The target is a DUF86 domain-containing protein from Pseudomonadota. Its site is a largely helical surface that mixes charged and nonpolar side chains, with an aromatic loop beside it.

Target sequence: MNKKQLRVPDRIQHMLEAVDNINLDIGNLTEEQFLADGKTQRAVIESIIVIGEAANRIMGLDPTIEQNHQEIWQQLRDAYEMRIVLTHEYFRVDPTIVWTTVKNHIPQLAHLLSRFCSDNYQSGCQ

The starting binder is a 65-residue miniprotein that meets this surface with two helices and two strands.

Starting sequence: QKVVISRESYDRLRETMEEGRRAYDESLLEEAEEGSPEYLFYASELENAPEHVDDFIERFFEVEQ

Predicted starting complex, target first:
Amino acid sequence: MNKKQLRVPDRIQHMLEAVDNINLDIGNLTEEQFLADGKTQRAVIESIIVIGEAANRIMGLDPTIEQNHQEIWQQLRDAYEMRIVLTHEYFRVDPTIVWTTVKNHIPQLAHLLSRFCSDNYQSGCQ
Amino acid sequence: QKVVISRESYDRLRETMEEGRRAYDESLLEEAEEGSPEYLFYASELENAPEHVDDFIERFFEVEQ
Repeated sequence: MNKKQLRVPDRIQHMLEAVDNINLDIGNLTEEQFLADGKTQRAVIESIIVIGEAANRIMGLDPTIEQNHQEIWQQLRDAYEMRIVLTHEYFRVDPTIVWTTVKNHIPQLAHLLSRFCSDNYQSGCQ
Repeated sequence: QKVVISRESYDRLRETMEEGRRAYDESLLEEAEEGSPEYLFYASELENAPEHVDDFIERFFEVEQ
């Protein structure tokens, strides 16, 4: 039986790395350019899926985050739900959902993750 | 800023998300040790999936008038 699994800070680091990849992949693309760029869309979708998987694992590892840090908890839940949206084949190809997620949600998530990790886990996140 | 979708897309999204959550959360329950914090969390998520899906959709999507 494998009892070891990644710790919460490890999962946060994976999420932050995926955010960095999103930023690199998007670069200076406008929305119009992104909507026409299937390769970049697919790369960004993969990173968002990684983020959602890690978010769900964090919630399972430390459910007390819900009562002690409600703002980050909501962000973790949203990331998990977005993973579900993006893994369904019919909605995975709607790039406006992906663009909205990147521009309106990912920056706040990354900010809150960095603060949460710094405040609650010494040097485990960087 | 919500993504605008049709009523048909909204109905399919709800169904798809509930199905996807069930399948994924069930797989995580199978991996988790019974009685562990992770097991209890995923079991609760599976039970509450309809409410969580509705809350998410309402915050991220808007149905065409």

The structures, and each change's effect on binding, are predicted computationally rather than measured. Every variant is compared with the parent sequence, the best design so far. The residues changed always belong to the binder.

## Tyr24 and Asp25

The first variant has glutamate in place of Tyr24 and tyrosine in place of Asp25, both in helix 1. Tyr24 touches target Glu53, Tyr80 and Arg83, while Asp25 hydrogen-bonds to target Tyr80. The calculation favors the pair, which is carried forward. Glu24 forms a salt bridge with target Arg83 and a hydrogen bond to Tyr80; Tyr25 lies against target Tyr80 and hydrogen-bonds to Asn56. Better charge pairing and aromatic packing may both contribute.

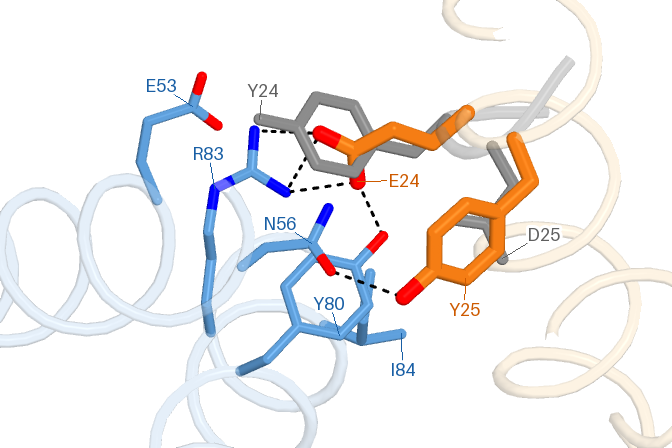
Glutamate at 24 and tyrosine at 25 (orange) replace the old side chains (gray) near target Asn56, Tyr80 and Arg83 (blue). Each close-up shows one of several predicted models, with close polar atoms joined by dashes; a bond that most other predictions lack is treated as absent in the text.

## Phe41 and His52

In helix 2, lysine replaces Phe41, which rests on target Met59, Gly60 and Trp73, and tyrosine replaces His52, which hydrogen-bonds to target Arg77. Predicted binding is weaker. Tyr52 hydrogen-bonds to target Asp78 instead, Lys41 finds no lasting partner, and the binder shifts. Uncovering a nonpolar patch is one plausible cost.

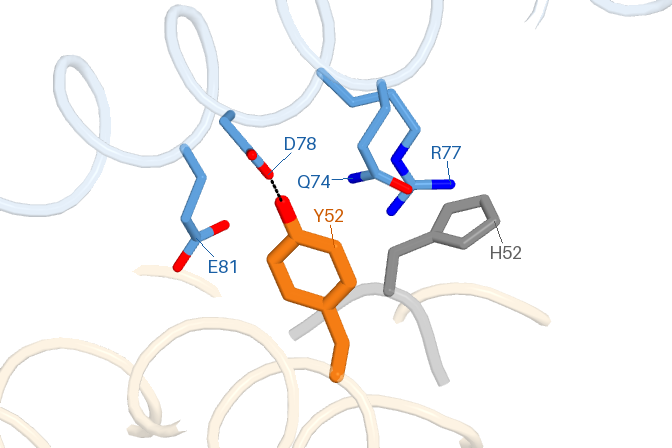
Tyrosine in place of His52, near target Arg77, Asp78 and Glu81.

## Met17

Threonine takes the place of Met17, which reaches from helix 1 to target Glu81, Ile84 and Val85. The ranking hardly moves, and the parent stays. The shorter threonine only grazes these residues, suggesting that methionine's reach is dispensable.

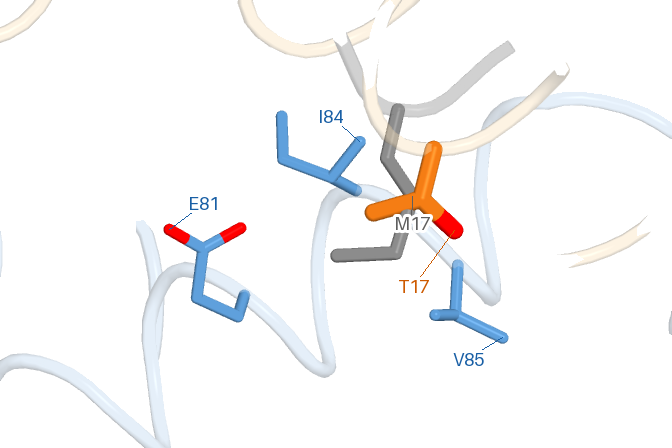
Threonine in place of Met17, near target Glu81, Ile84 and Val85.

## Tyr42 and Phe56

This variant puts leucine in place of Tyr42 and methionine in place of Phe56, both in helix 2. Tyr42 brushes target Asn56, Arg57 and Gly60; Phe56 covers target Asp78, Glu81, Met82 and Val85. The variant ranks far lower. Leu42 has no stable contact, and Met56 retains only target Glu81 and Met82. Either change could be responsible.

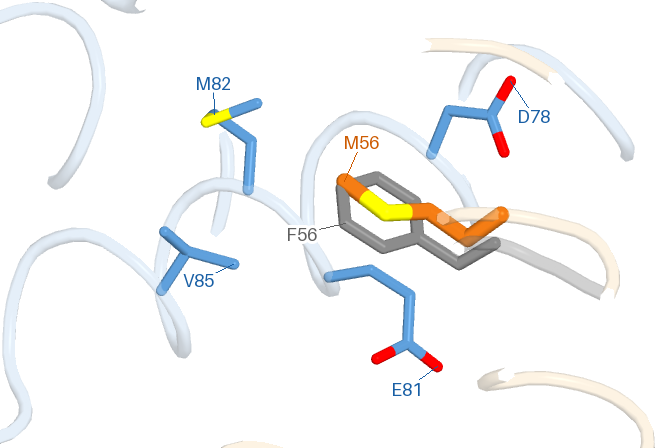
Methionine in place of Phe56, near target Asp78, Glu81, Met82 and Val85.

## Glu24 and Phe56

Methionine in place of Phe56 now accompanies glutamine in place of Glu24, the partner of target Tyr80 and Arg83. The calculation strongly disfavors the combination. Neutral glutamine loses the salt bridge and hydrogen bond, and methionine again covers less surface than the ring. Both losses may matter.

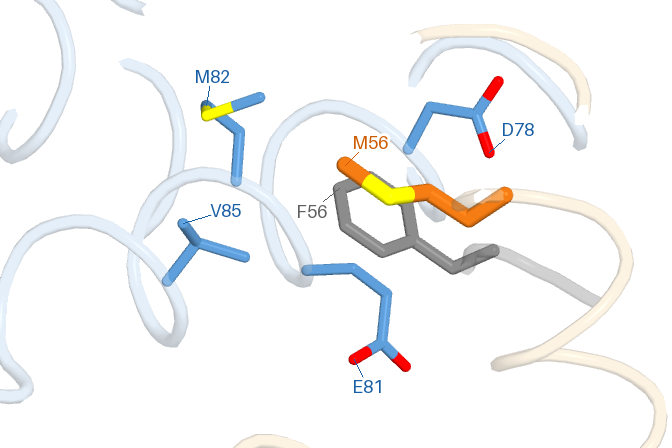
Methionine in place of Phe56, with target Glu81, Met82 and their neighbors.

## Phe56

Tyrosine in place of Phe56 adds just a hydroxyl to the ring lying against target Met82 and Val85. This change is predicted to diminish binding. Tyr56 loses target Val85, and binder Phe60 loses target Met82. The polar group probably fits poorly in this partly nonpolar spot.

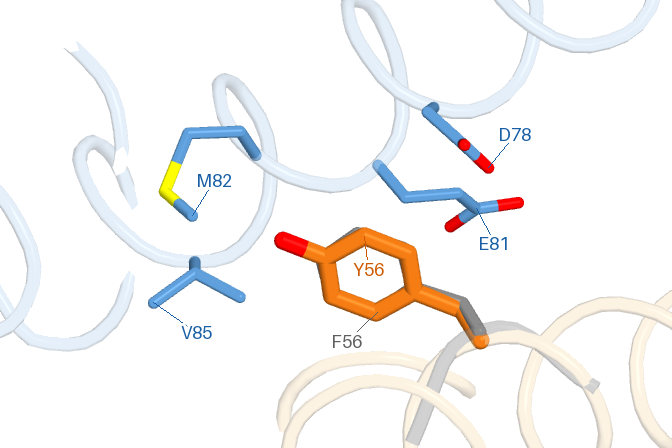
Tyrosine in place of Phe56, near target Asp78, Glu81, Met82 and Val85.

## Phe41 and Tyr42

Proline replaces Phe41, the cover for target Met59 and Trp73, and lysine replaces the lightly engaged Tyr42. Predicted binding is much weaker. Lys42 hydrogen-bonds to the backbone of target Asn56, but Pro41 makes no lasting contact and binder Tyr25 loses its partners. Proline, lacking a backbone NH, may also disturb the helix.

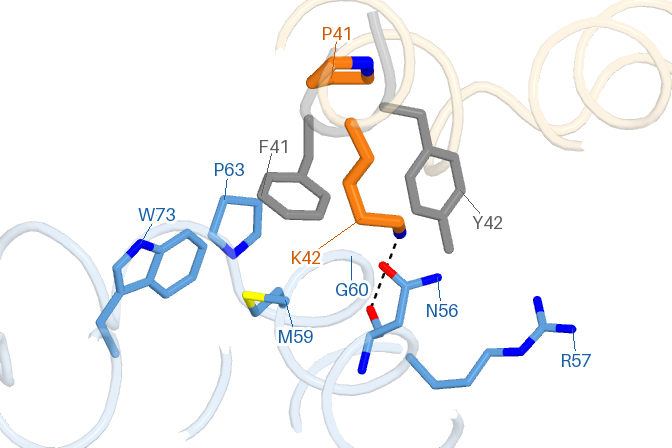
Proline at 41 and lysine at 42, near target Asn56, Met59, Gly60 and Trp73.

## Pro37

Threonine stands in place of Pro37, which touches target Pro63 from early in helix 2. The variant ranks higher and becomes the parent sequence. Thr37 keeps that contact, and binder Glu24 now meets target Ile84. These small differences do not clearly explain the gain.

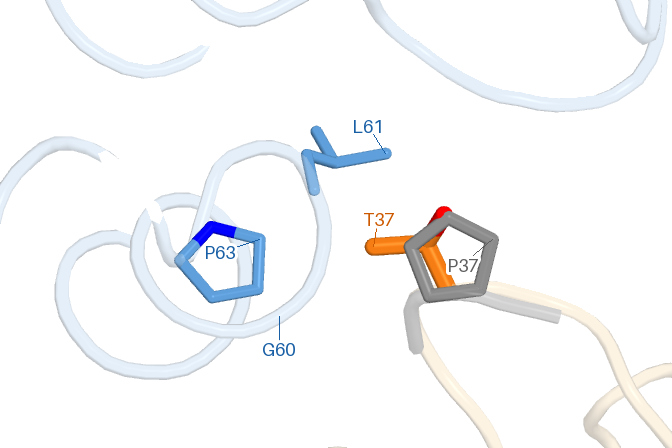
Threonine in place of Pro37, near target Gly60, Leu61 and Pro63.

## Ser9 and Phe41

Arginine replaces Ser9, which grazes target Tyr90 from helix 1, and leucine replaces Phe41 over target Met59, Gly60 and Trp73. The pair is disfavored by the calculation. Arg9 forms a salt bridge with target Asp94, and Leu41 keeps the ring's partners. Binder Glu31 loses its salt bridge with target Arg57, but the cause of the decline is unclear.

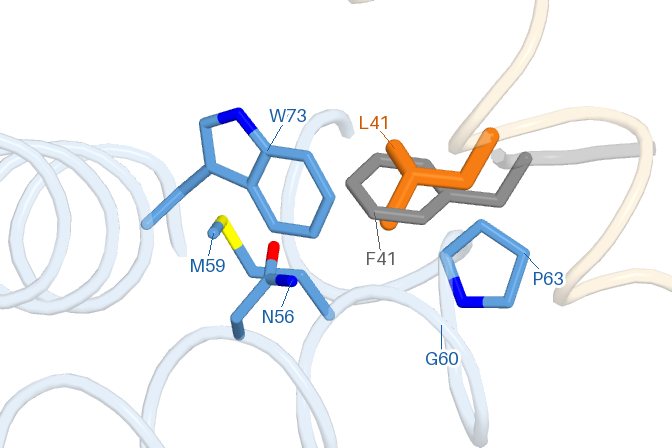
Leucine in place of Phe41, near target Met59, Gly60 and Trp73.

## Glu31 and Phe41

Here aspartate replaces Glu31, the helix 1 partner of target Arg57, and tryptophan replaces Phe41 beside target Trp73. This variant ranks far lower. The shorter acid loses the salt bridge, while Trp41 keeps the old contacts and adds target Arg77. Lost charge pairing or excess bulk could be at fault.

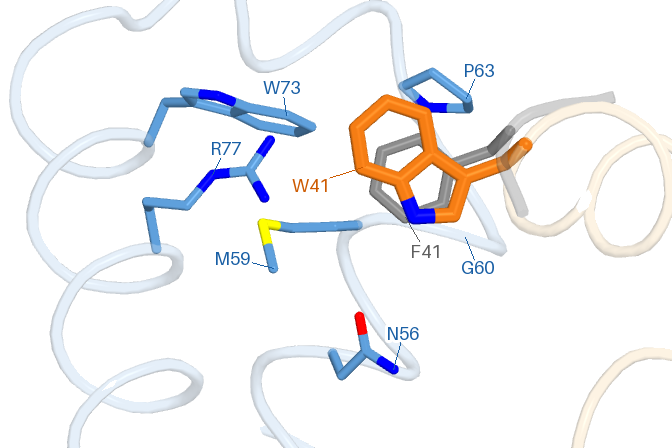
Tryptophan in place of Phe41, near target Met59, Trp73 and Arg77.

## Phe60

Arginine takes the place of Phe60, which meets target Asp78, Met82 and His105 from helix 2. Predicted binding is about the same, so phenylalanine stays. Arg60 gives up target Met82 but forms a salt bridge with Asp78, apparently an even trade.

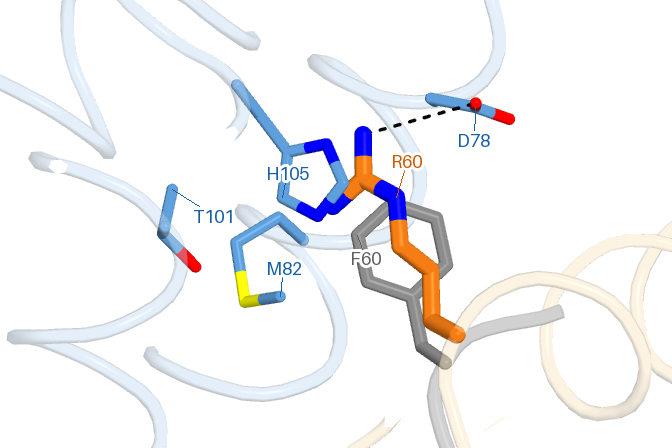
Arginine in place of Phe60, near target Asp78, Met82 and His105.

## Leu28 and Phe56

Glutamine replaces Leu28, which skims target Asn56 and Arg57 from helix 1, and leucine replaces Phe56 against target Met82 and Val85. The pair is predicted to diminish binding sharply. Gln28 hydrogen-bonds to target Asn56, but Leu56 loses both nonpolar partners. This fits a need for the ring, though glutamine may share the blame.

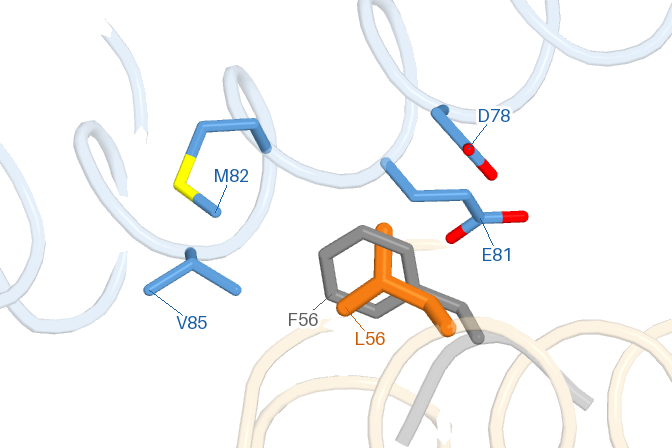
Leucine in place of Phe56, near target Asp78, Glu81, Met82 and Val85.

## Leu13 and Glu24

In helix 1, serine replaces Leu13, which nestles against target Val85 and Phe91, and glycine replaces Glu24, the partner of target Arg83. Predicted binding falls steeply. The nonpolar contacts and the salt bridge both vanish, and glycine may loosen the helix too.

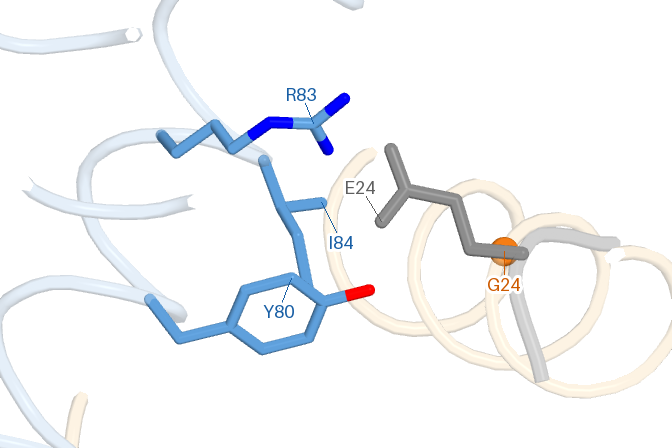
Glycine in place of Glu24, near target Tyr80, Arg83 and Ile84.

## Arg12 and Tyr42

This variant has serine in place of Arg12, which has no lasting target contact, and leucine in place of Tyr42, which has only glancing ones. The calculation strongly disfavors it. Neither new residue engages much, and binder Leu13, Glu31 and Glu38 lose contacts. The effect may be indirect, through the binder's shape or seating.

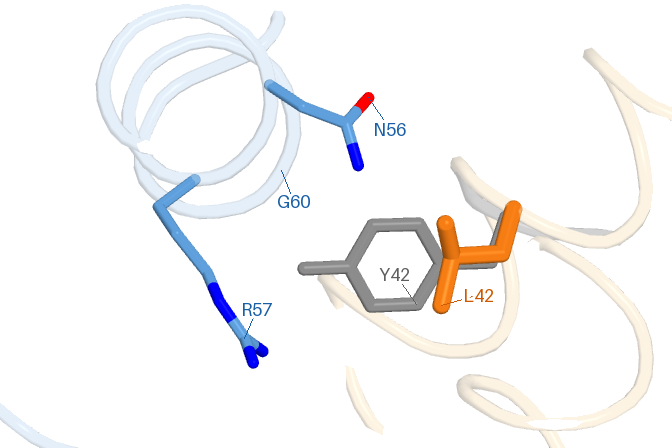
Leucine in place of Tyr42, near target Asn56, Arg57 and Gly60.

## Ser9

Arginine in place of Ser9, beside target Tyr90, now appears alone. The ranking is essentially unchanged, and serine stays. The salt bridge with target Asp94 returns, perhaps too exposed to water to add much.

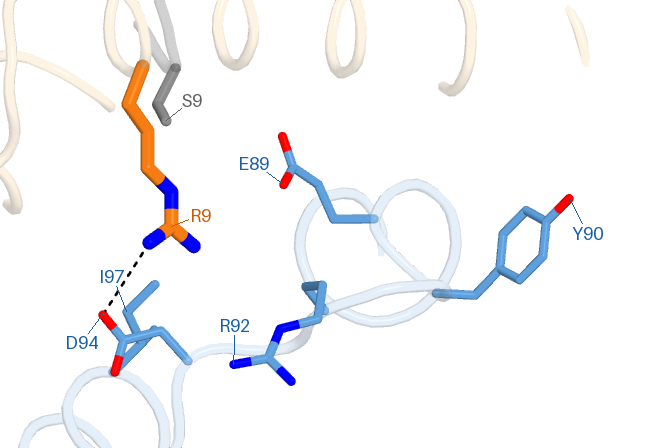
Arginine in place of Ser9, near target Tyr90 and Asp94.

## Arg21 and Glu38

Lysine replaces Arg21 in helix 1, and proline replaces Glu38 in helix 2. Arg21 pairs with target Glu81, touches Ile84 and lies near the like-charged Arg77; Glu38 touches target Gly60 and Leu61. Together the changes are predicted to boost binding, and both are kept. Lys21 preserves arginine's interactions, while Pro38 retains only target Gly60. The contacts offer no explanation, though proline can suit a helix's first turn.

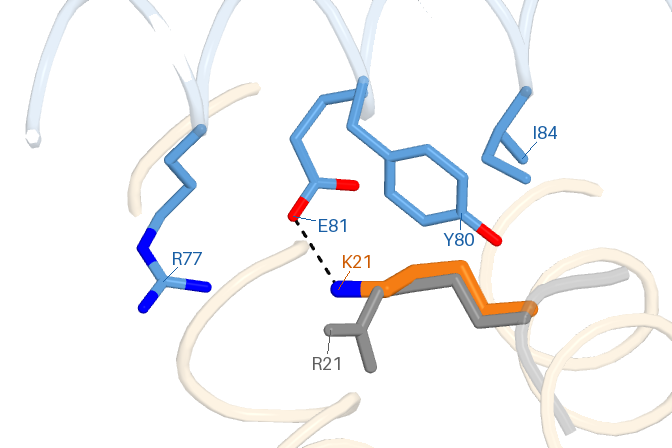
Lysine in place of Arg21, near target Arg77, Glu81 and Ile84.

## Ser9 and Thr37

Arginine replaces Ser9, now against target Phe91, and asparagine replaces Thr37, against target Pro63. The variant ranks level with the parent, which is retained. Arg9 again pairs with target Asp94 and Asn37 keeps Pro63, suggesting some latitude at both positions.

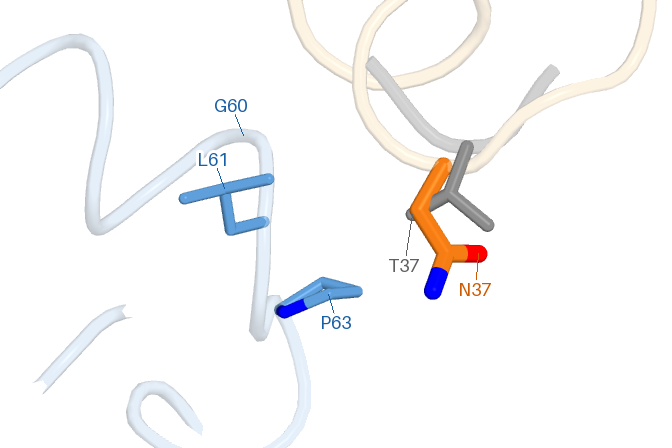
Asparagine in place of Thr37, near target Gly60, Leu61 and Pro63.

## Met17 and Phe41

Valine replaces Met17, over target Glu81, Ile84 and Val85, and leucine replaces Phe41, over target Met59, Gly60 and Trp73. Predicted binding holds steady, and neither change is kept. Val17 touches only target Glu81, while Leu41 trades target Gly60 for Pro63. Smaller nonpolar side chains seem adequate in this parent.

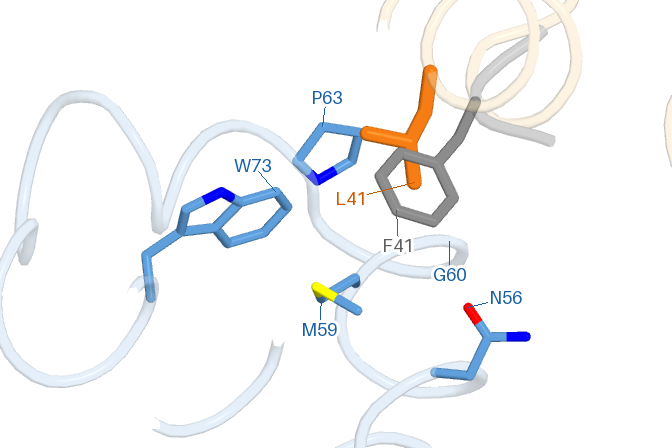
Leucine in place of Phe41, near target Met59, Pro63 and Trp73.

## Phe41 and Asn48

Leucine again replaces Phe41 beside target Met59 and Trp73, now with glycine in place of Asn48, a helix 2 residue without stable target contacts. The calculation is indifferent, so the parent stands. Gly48 stays unengaged, and Leu41 keeps the ring's partners and adds target Pro63, which probably preserves the packing.

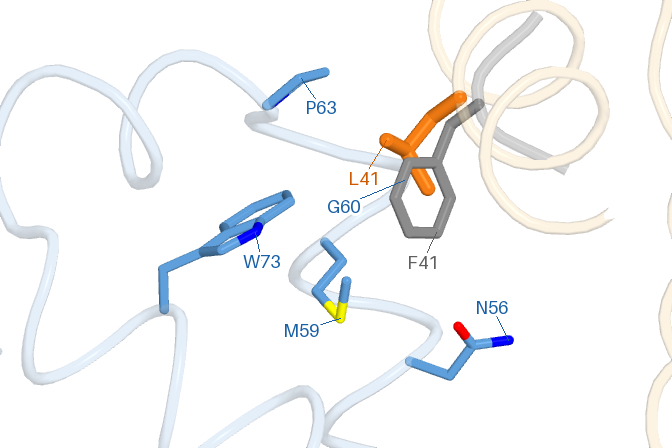
Leucine in place of Phe41, near target Met59, Gly60, Pro63 and Trp73.

## The resulting design

The best design carries Lys21, Glu24, Tyr25, Thr37 and Pro38. It ranks far above the starting binder, and its interface is modelled with confidence.

Final sequence: QKVVISRESYDRLRETMEEGKRAEYESLLEEAEEGSTPYLFYASELENAPEHVDDFIERFFEVEQ

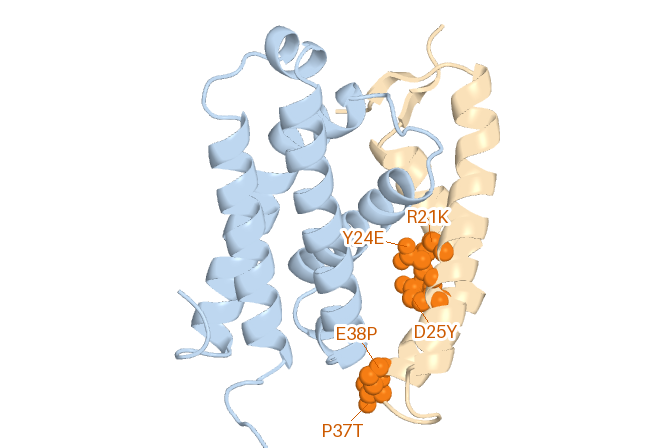
The final complex, with the target pale blue, the binder pale orange and the changed side chains as orange spheres.

The predictions favor phenylalanine at binder position 56, against target Met82 and Val85, where even tyrosine ranks lower. They also favor glutamate at 24, facing target Arg83, together with tyrosine at 25, against target Asn56 and Tyr80. Position 41 appears to need a nonpolar side chain over target Met59 and Trp73: phenylalanine serves, as does leucine in the final background. Threonine is preferred to proline at 37, and lysine at 21 with proline at 38 is favored as a pair.

Binder positions 9, 17 and 60 are more tolerant, and added salt bridges at 9 or 60 bring no predicted gain. On the evidence of paired changes only, it is prudent to keep Leu13 and Tyr42, and to avoid removing the charge at 24 or placing lysine, proline or tryptophan at 41.